# Substitutions in an antibody Fv against HypA

The target is hydrogenase maturation factor HypA from Nostoc punctiforme.

HypA sequence: MHEFGITQNIVAIVTEHAKGAKVQRVLLEIGKLSAIMPDAIRFCFDICTQGTVLEGATLEILEIPGLGRCRQCGGEIYLDKPFGICNCGSVQLDLITGEELKIKEIEIEELCV

Starting Fv, numbered sequentially along each chain: VH: QLQLQESGPGLVKPSETLTLTCTVSGGSSDVKLSMDVWIRQPPGKGLEWIGHIFKSGSSDYNPSLKSRVTVSVDTSKNQFSLKLNSVAATDTALYYCARMLLYRDGRFGEIWGQGTLVTVSS VL: QSALTQPASVSGSPGQSITISCTGTSSDIGGYNFVSWYQQHPGKAPELMIYKVSERPSGVSDRFSGSKSGNTASLTISGLQAEDEADYYCSSLAEGSPLVFGGGTKLTVL

Computed backbone of the complex, before any changes:
């Protein structure tokens, strides 16, 4: 699963930003057209975070829908794949959303007094 | 405790489709996430991953088999299935289903079925 | 997808320690800390002996231990016994698939 490499990179980036603080939550945006399986990322996350400041952190994933715009008629269509056919018959689509892979938020442990 | 049982035909003719079902019984409410896997072992040879599926239906397959294989899940029956098209003598093997488990306390588990022999022969 | 490399066979005498190697790449053993070892007696399903490189499931003897260094994982069996005679497989999580297996090692107890 290439999601292991992706997840390891996410853990490295979050660890760098946390600067030694324990991480409580990570929010990812994953585009539906990205060929990245959210369930595989969830599975990999718990494996890759053991022994790190992310151990036990909550992983939340927002799936961003695939959206294309037809160059011929200007219509917007939802896509399950990075290609498709508009109702007008054109295959010339500009992808608007759906290819995201982004660390949207991280939540680090708050210091209590 | 959690148990997995393979079911399906023991004999399949060349060029036909092999269908196997894994029925999962028992289990624990402390499972956070699971991944269901099909594995085979040709006679006298090693283990080969076939494919995997999550409860969401997300799946991936061994590249050498990807054009002929489908794995599916029926969460309402706690079952998952293997479909292998256009079988040949080289598909003769012991077929295992397995569930990889991630528990809420961070432990991992693996539970395997007993295996079922599938012979491809005229 | 790359297979993991194991010796075809190893042997030892009762009471000795033996080690079975499992060599992969940076895309599997070298890149992740999720190596498993399975024992398979003839006619039976594989049984998990080690996971996460070095962890033993409940009920597995402490004679079985696992480690890794770089791209090579190792299973060590101490105090070798006749019932340890079996086939042993390693597996790892991998970039190309969720599970890659070694070719297996036949352990003979002399």

All structures are computed models, and the effects on binding are estimates that no experiment has tested.

## The VH and VL loops around HypA Met1

The first candidate carries VH p.His52Tyr in CDR-H2, and predicted binding is improved. Histidine rests against HypA Met1, whereas tyrosine reaches both Met1 and Met37. The larger ring probably offers more surface to these flexible, nonpolar side chains. This candidate becomes the baseline.

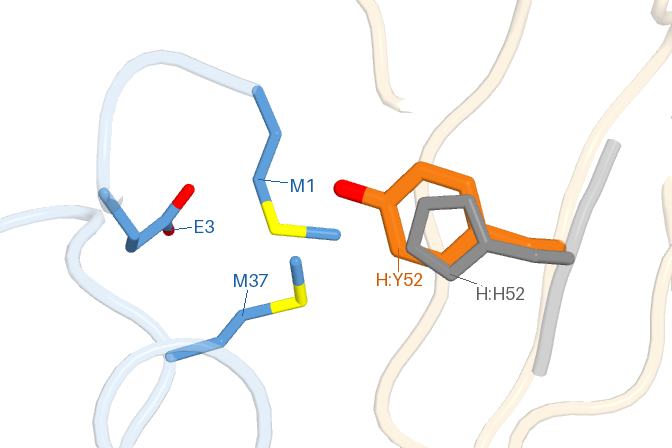
VH p.His52Tyr, with the old side chain in gray, the new one in orange, and HypA Met1, Glu3 and Met37 in blue. Throughout, dashed lines are the polar contacts of just the one model drawn; the text counts only contacts that most of the models share.

Combining VH p.Tyr52His with VL p.Glu95Ser greatly reduces predicted binding, so the baseline stays. VH residue 52 loses both methionine contacts, and VH Ser56 no longer hydrogen-bonds to HypA Asp39. VL residue 95, in CDR-L3, only grazes the target in either form. The CDR-H2 losses are a plausible cause, although the serine may contribute.

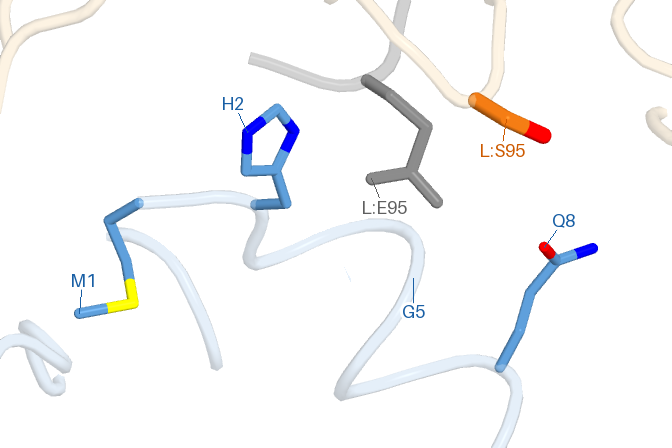
VL p.Glu95Ser with HypA Met1, His2, Gly5 and Gln8.

## CDR-H3, CDR-H2 and their neighbors

With VH p.Leu102Lys and VL p.Glu95Pro, predicted binding is greatly reduced. The CDR-H3 lysine adds a salt bridge to HypA Asp46, against which leucine only packs, and the proline meets HypA Gln8 and Cys48. However, the Fv shifts, and VH Tyr52 leaves both methionines. The new charge pair apparently cannot offset this rearrangement, and neither substitution is kept.

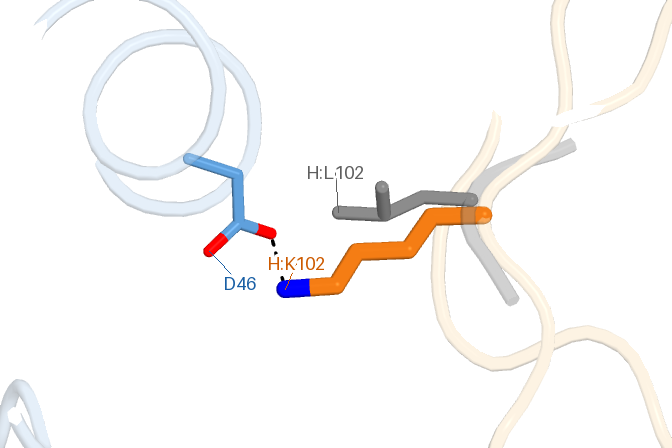
VH p.Leu102Lys beside HypA Asp46.

Pairing VH p.Tyr52His with VH p.Met100Leu reduces predicted binding. In CDR-H3, leucine preserves the contact with HypA Phe43, but the histidine only brushes HypA Met1 and Met37, which also lose their packing with VH Met35 and Ser58, respectively. Poorer coverage of the methionines may explain the result. The baseline stands.

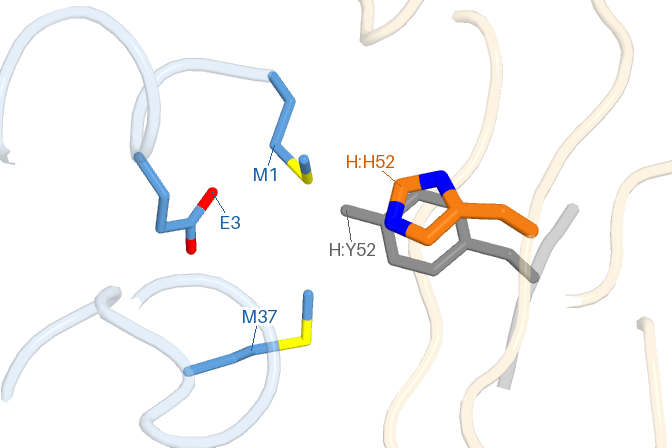
VH p.Tyr52His with HypA Met1, Glu3 and Met37.

Predicted binding is slightly improved by VH p.Ser59Ala together with VL p.Gly96Asn, and both enter the baseline. VH residue 59 remains at the fringe of HypA Met37, while VL residue 96 gives up a marginal contact with HypA Met1. These contacts do not explain the gain.

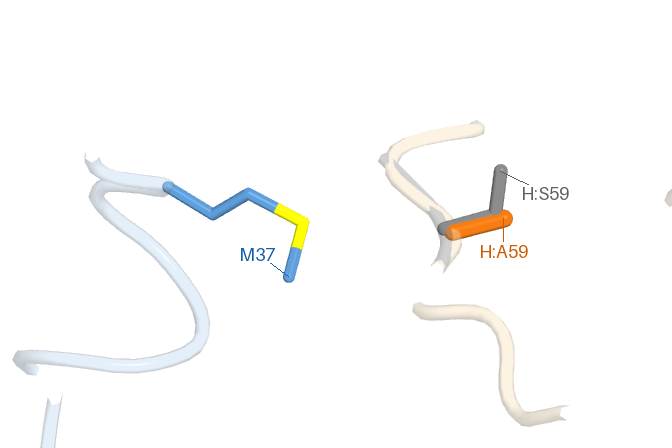
VH p.Ser59Ala near HypA Met37.

VH p.Tyr52His with VH p.Leu102Gly leaves predicted binding essentially unchanged, and the pair is not adopted. Both smaller residues retain only faint contacts, and VH Lys32 loses its salt bridge to HypA Asp46. New backbone hydrogen bonds, from VH Ser56 to HypA Asp39 and from VH Tyr103 to Asp46, may compensate. Removing the tyrosine therefore does not always carry a net cost.

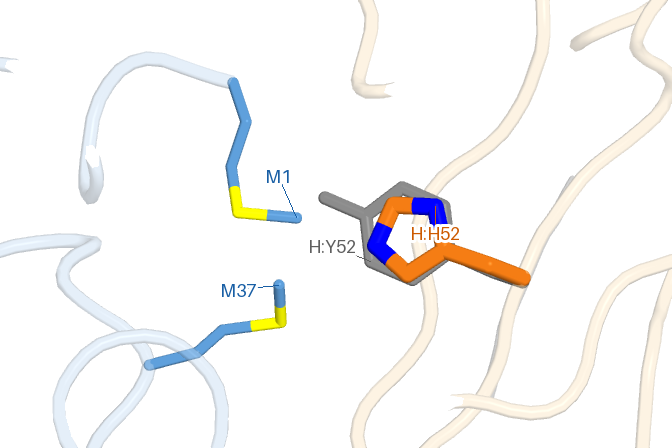
VH p.Tyr52His with HypA Met1 and Met37.

The candidate bearing VH p.Ala59Thr and VH p.Glu110Thr shows reduced predicted binding and is set aside. VH residue 59 still skims HypA Met37, and VH residue 110 has no stable target contact before or after. The contacts offer no explanation, though an effect on loop shape is possible.

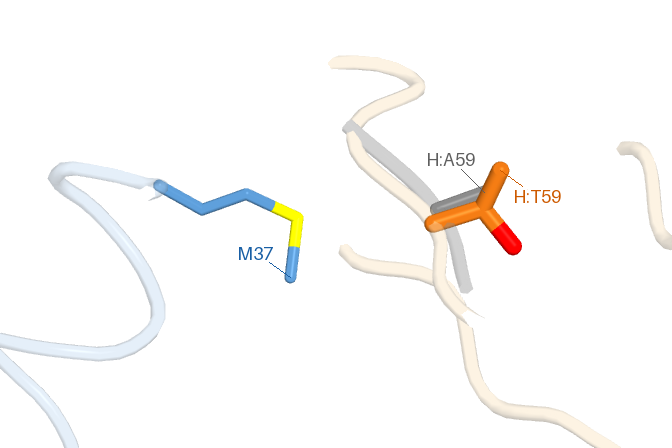
VH p.Ala59Thr near HypA Met37.

## The contact surfaces of CDR-H2 and CDR-L3

Introducing VH p.Phe54Asn and VL p.Leu93Val greatly reduces predicted binding. In the baseline, which is retained, the phenylalanine lies against HypA Asp39, Ala40 and Phe43, and the leucine against HypA Phe4. The candidate cannot be placed reliably on the target, so its contacts are unknown. A small polar residue and a shorter aliphatic one plausibly weaken packing on two helices at once.

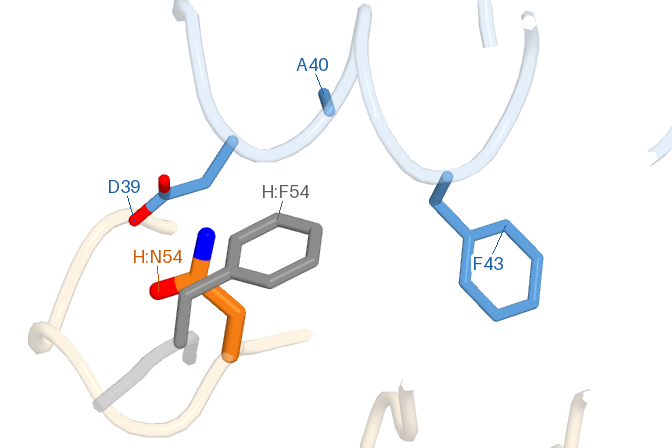
VH p.Phe54Asn with HypA Asp39, Ala40 and Phe43.

When VH p.Ser58Met accompanies VL p.Pro98Met, predicted binding is reduced. VH residue 58 contacts HypA Met37 as before, but VL residue 98 largely withdraws from HypA Met1. Proline's rigid ring may suit that site better than a flexible chain. Despite new backbone hydrogen bonds from VL Glu95 to HypA Met1 and His2, the pair is dropped.

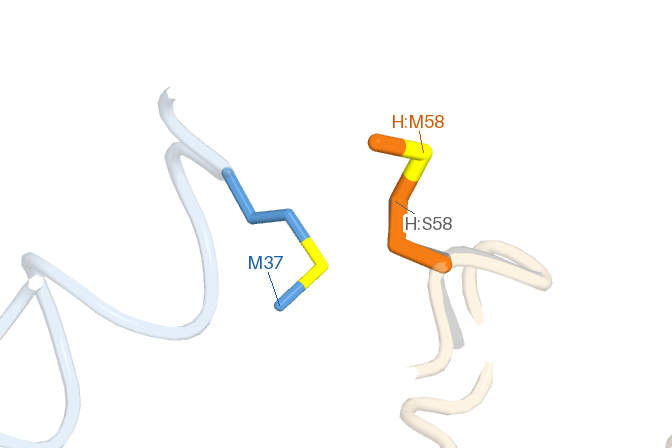
VH p.Ser58Met beside HypA Met37.

VH p.Ser56Asn plus VL p.Ser97Trp also reduces predicted binding and is not carried forward. Asparagine loses the serine's hydrogen bond to HypA Asp39, suggesting that the short hydroxyl fits this carboxylate better. The tryptophan finds no lasting partner where serine lightly touches HypA Met1, and VH Met35 and Tyr52 lose their hold on Met1 too.

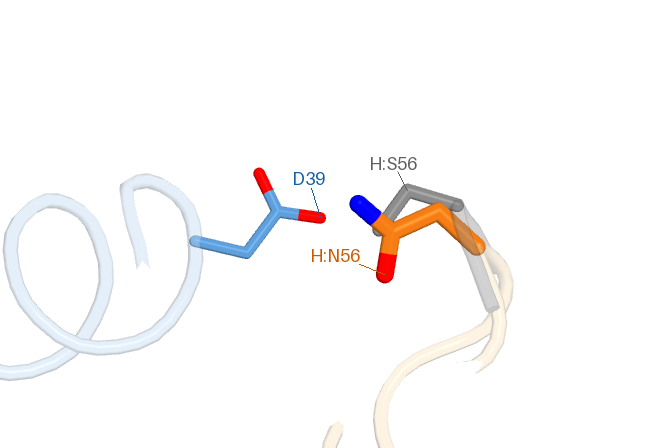
VH p.Ser56Asn beside HypA Asp39.

## CDR-H1 and HypA Asp46

For VH p.Lys32Ser with VL p.Glu95Ser, predicted binding is reduced, leaving the baseline in place. A short, neutral serine cannot reproduce the lysine's salt bridge to HypA Asp46, while VL residue 95 stays in marginal contact with HypA His2. The lost charge pair is a likely contributor, although its effect is not isolated.

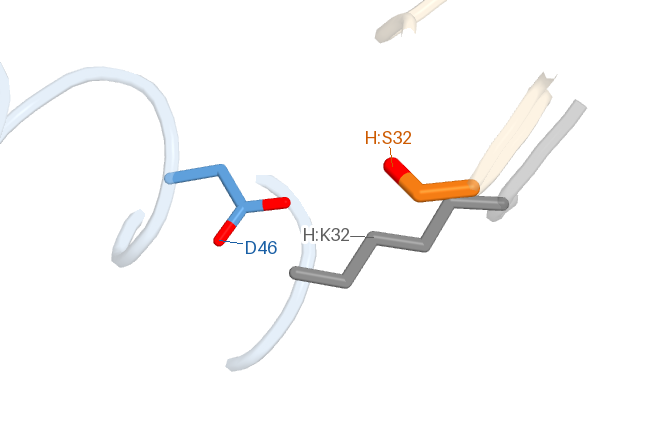
VH p.Lys32Ser beside HypA Asp46.

## CDR-L3 and the HypA amino terminus

Together, VH p.Leu101Ile and VL p.Ala94Gly slightly improve predicted binding and join the baseline. VH residue 101 makes no persistent target contact in either form. The glycine forms a backbone-to-backbone hydrogen bond with HypA Met1, which alanine only grazes in the preceding baseline. VL Gly31 also gains a backbone hydrogen bond to HypA Gln8, and VH Leu102 reaches HypA Phe43. Glycine's flexibility may help the loop settle, but either substitution could be responsible.

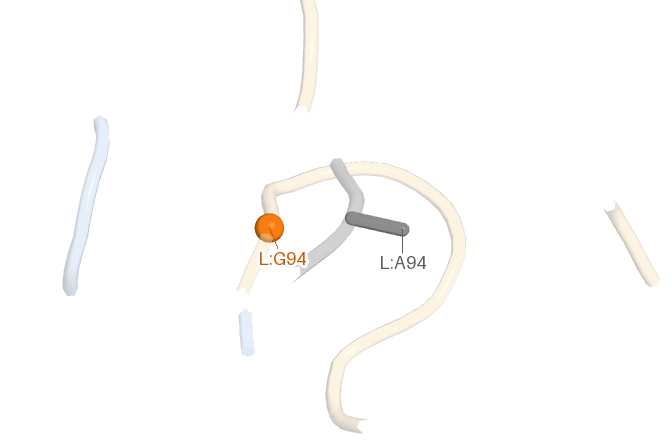
VL p.Ala94Gly, with no HypA residue close enough to be drawn.

Predicted binding is reduced with VH p.Tyr52His and VL p.Glu95Pro, and neither is retained. Proline exchanges glutamate's packing against HypA Gly5 for backbone hydrogen bonds with HypA Met1 and His2. Histidine keeps Met1 but loses HypA Met37. The added hydrogen bonds seem insufficient to replace the lost packing.

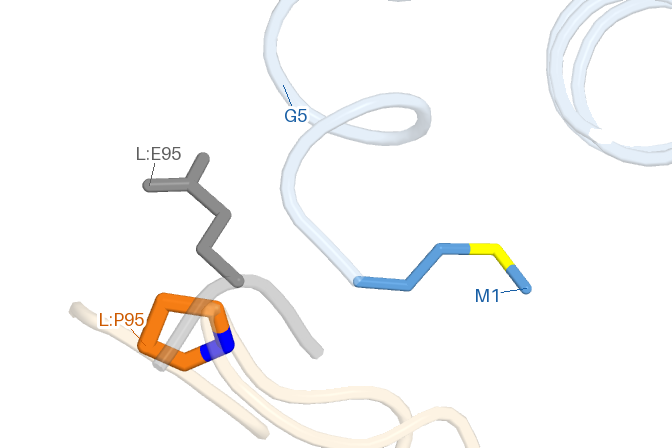
VL p.Glu95Pro with HypA Met1 and Gly5.

With VH p.Ser58Ile and VL p.Pro98Val, predicted binding is greatly reduced, and the baseline holds. The original serine and proline sit against HypA Met37 and Met1, respectively, but the candidate yields no trustworthy binding arrangement. Crowding by branched side chains or loss of proline's constraint are possible causes.

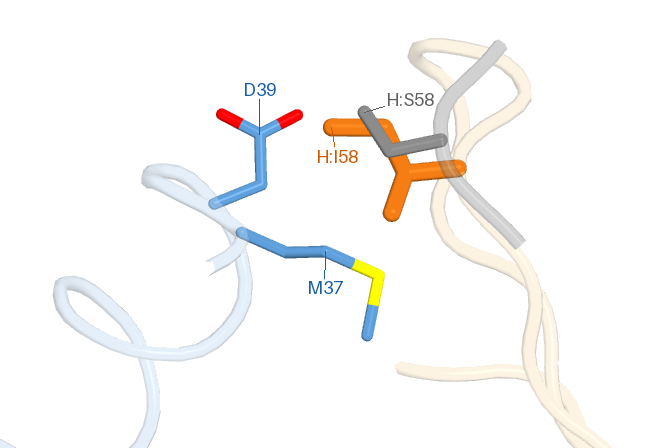
VH p.Ser58Ile with HypA Met37 and Asp39.

## The interface as a whole

The best design carries VH p.His52Tyr, p.Ser59Ala and p.Leu101Ile, with VL p.Ala94Gly and p.Gly96Asn. Its predicted binding is greatly improved over the start, and its interface is modeled with moderate confidence.

Final Fv: VH: QLQLQESGPGLVKPSETLTLTCTVSGGSSDVKLSMDVWIRQPPGKGLEWIGYIFKSGSADYNPSLKSRVTVSVDTSKNQFSLKLNSVAATDTALYYCARMILYRDGRFGEIWGQGTLVTVSS VL: QSALTQPASVSGSPGQSITISCTGTSSDIGGYNFVSWYQQHPGKAPELMIYKVSERPSGVSDRFSGSKSGNTASLTISGLQAEDEADYYCSSLGENSPLVFGGGTKLTVL

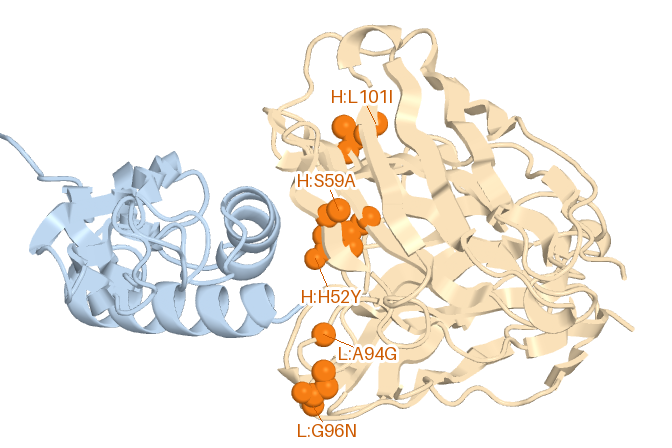
The final complex, with HypA in pale blue, the Fv in pale orange, and side chains that differ from the start as orange spheres.

The predictions favor a binder that covers HypA's nonpolar residues. Aromatic rings suit VH Tyr52, against HypA Met1 and Met37, and VH Phe54, against HypA Ala40 and Phe43. Nonpolar VH Leu33, Met35, Met100 and Leu102 also surround Phe43, while VL Tyr32, Phe34 and Leu93 cover HypA Phe4 and Ile47. Only the preference for VH Tyr52 rests on an isolated substitution.

Around this core, the models favor a positive VH Lys32 for HypA Asp46, a hydroxyl at VH Ser56 for HypA Asp39, small residues at VH positions 58 and 59, and VL Gly94 and Pro98 beside HypA Met1. Paired substitutions argue against shrinking VH Phe54 and VL Leu93, replacing VL Glu95 with serine or proline, or gaining polar contacts at the expense of packing on the target's methionines.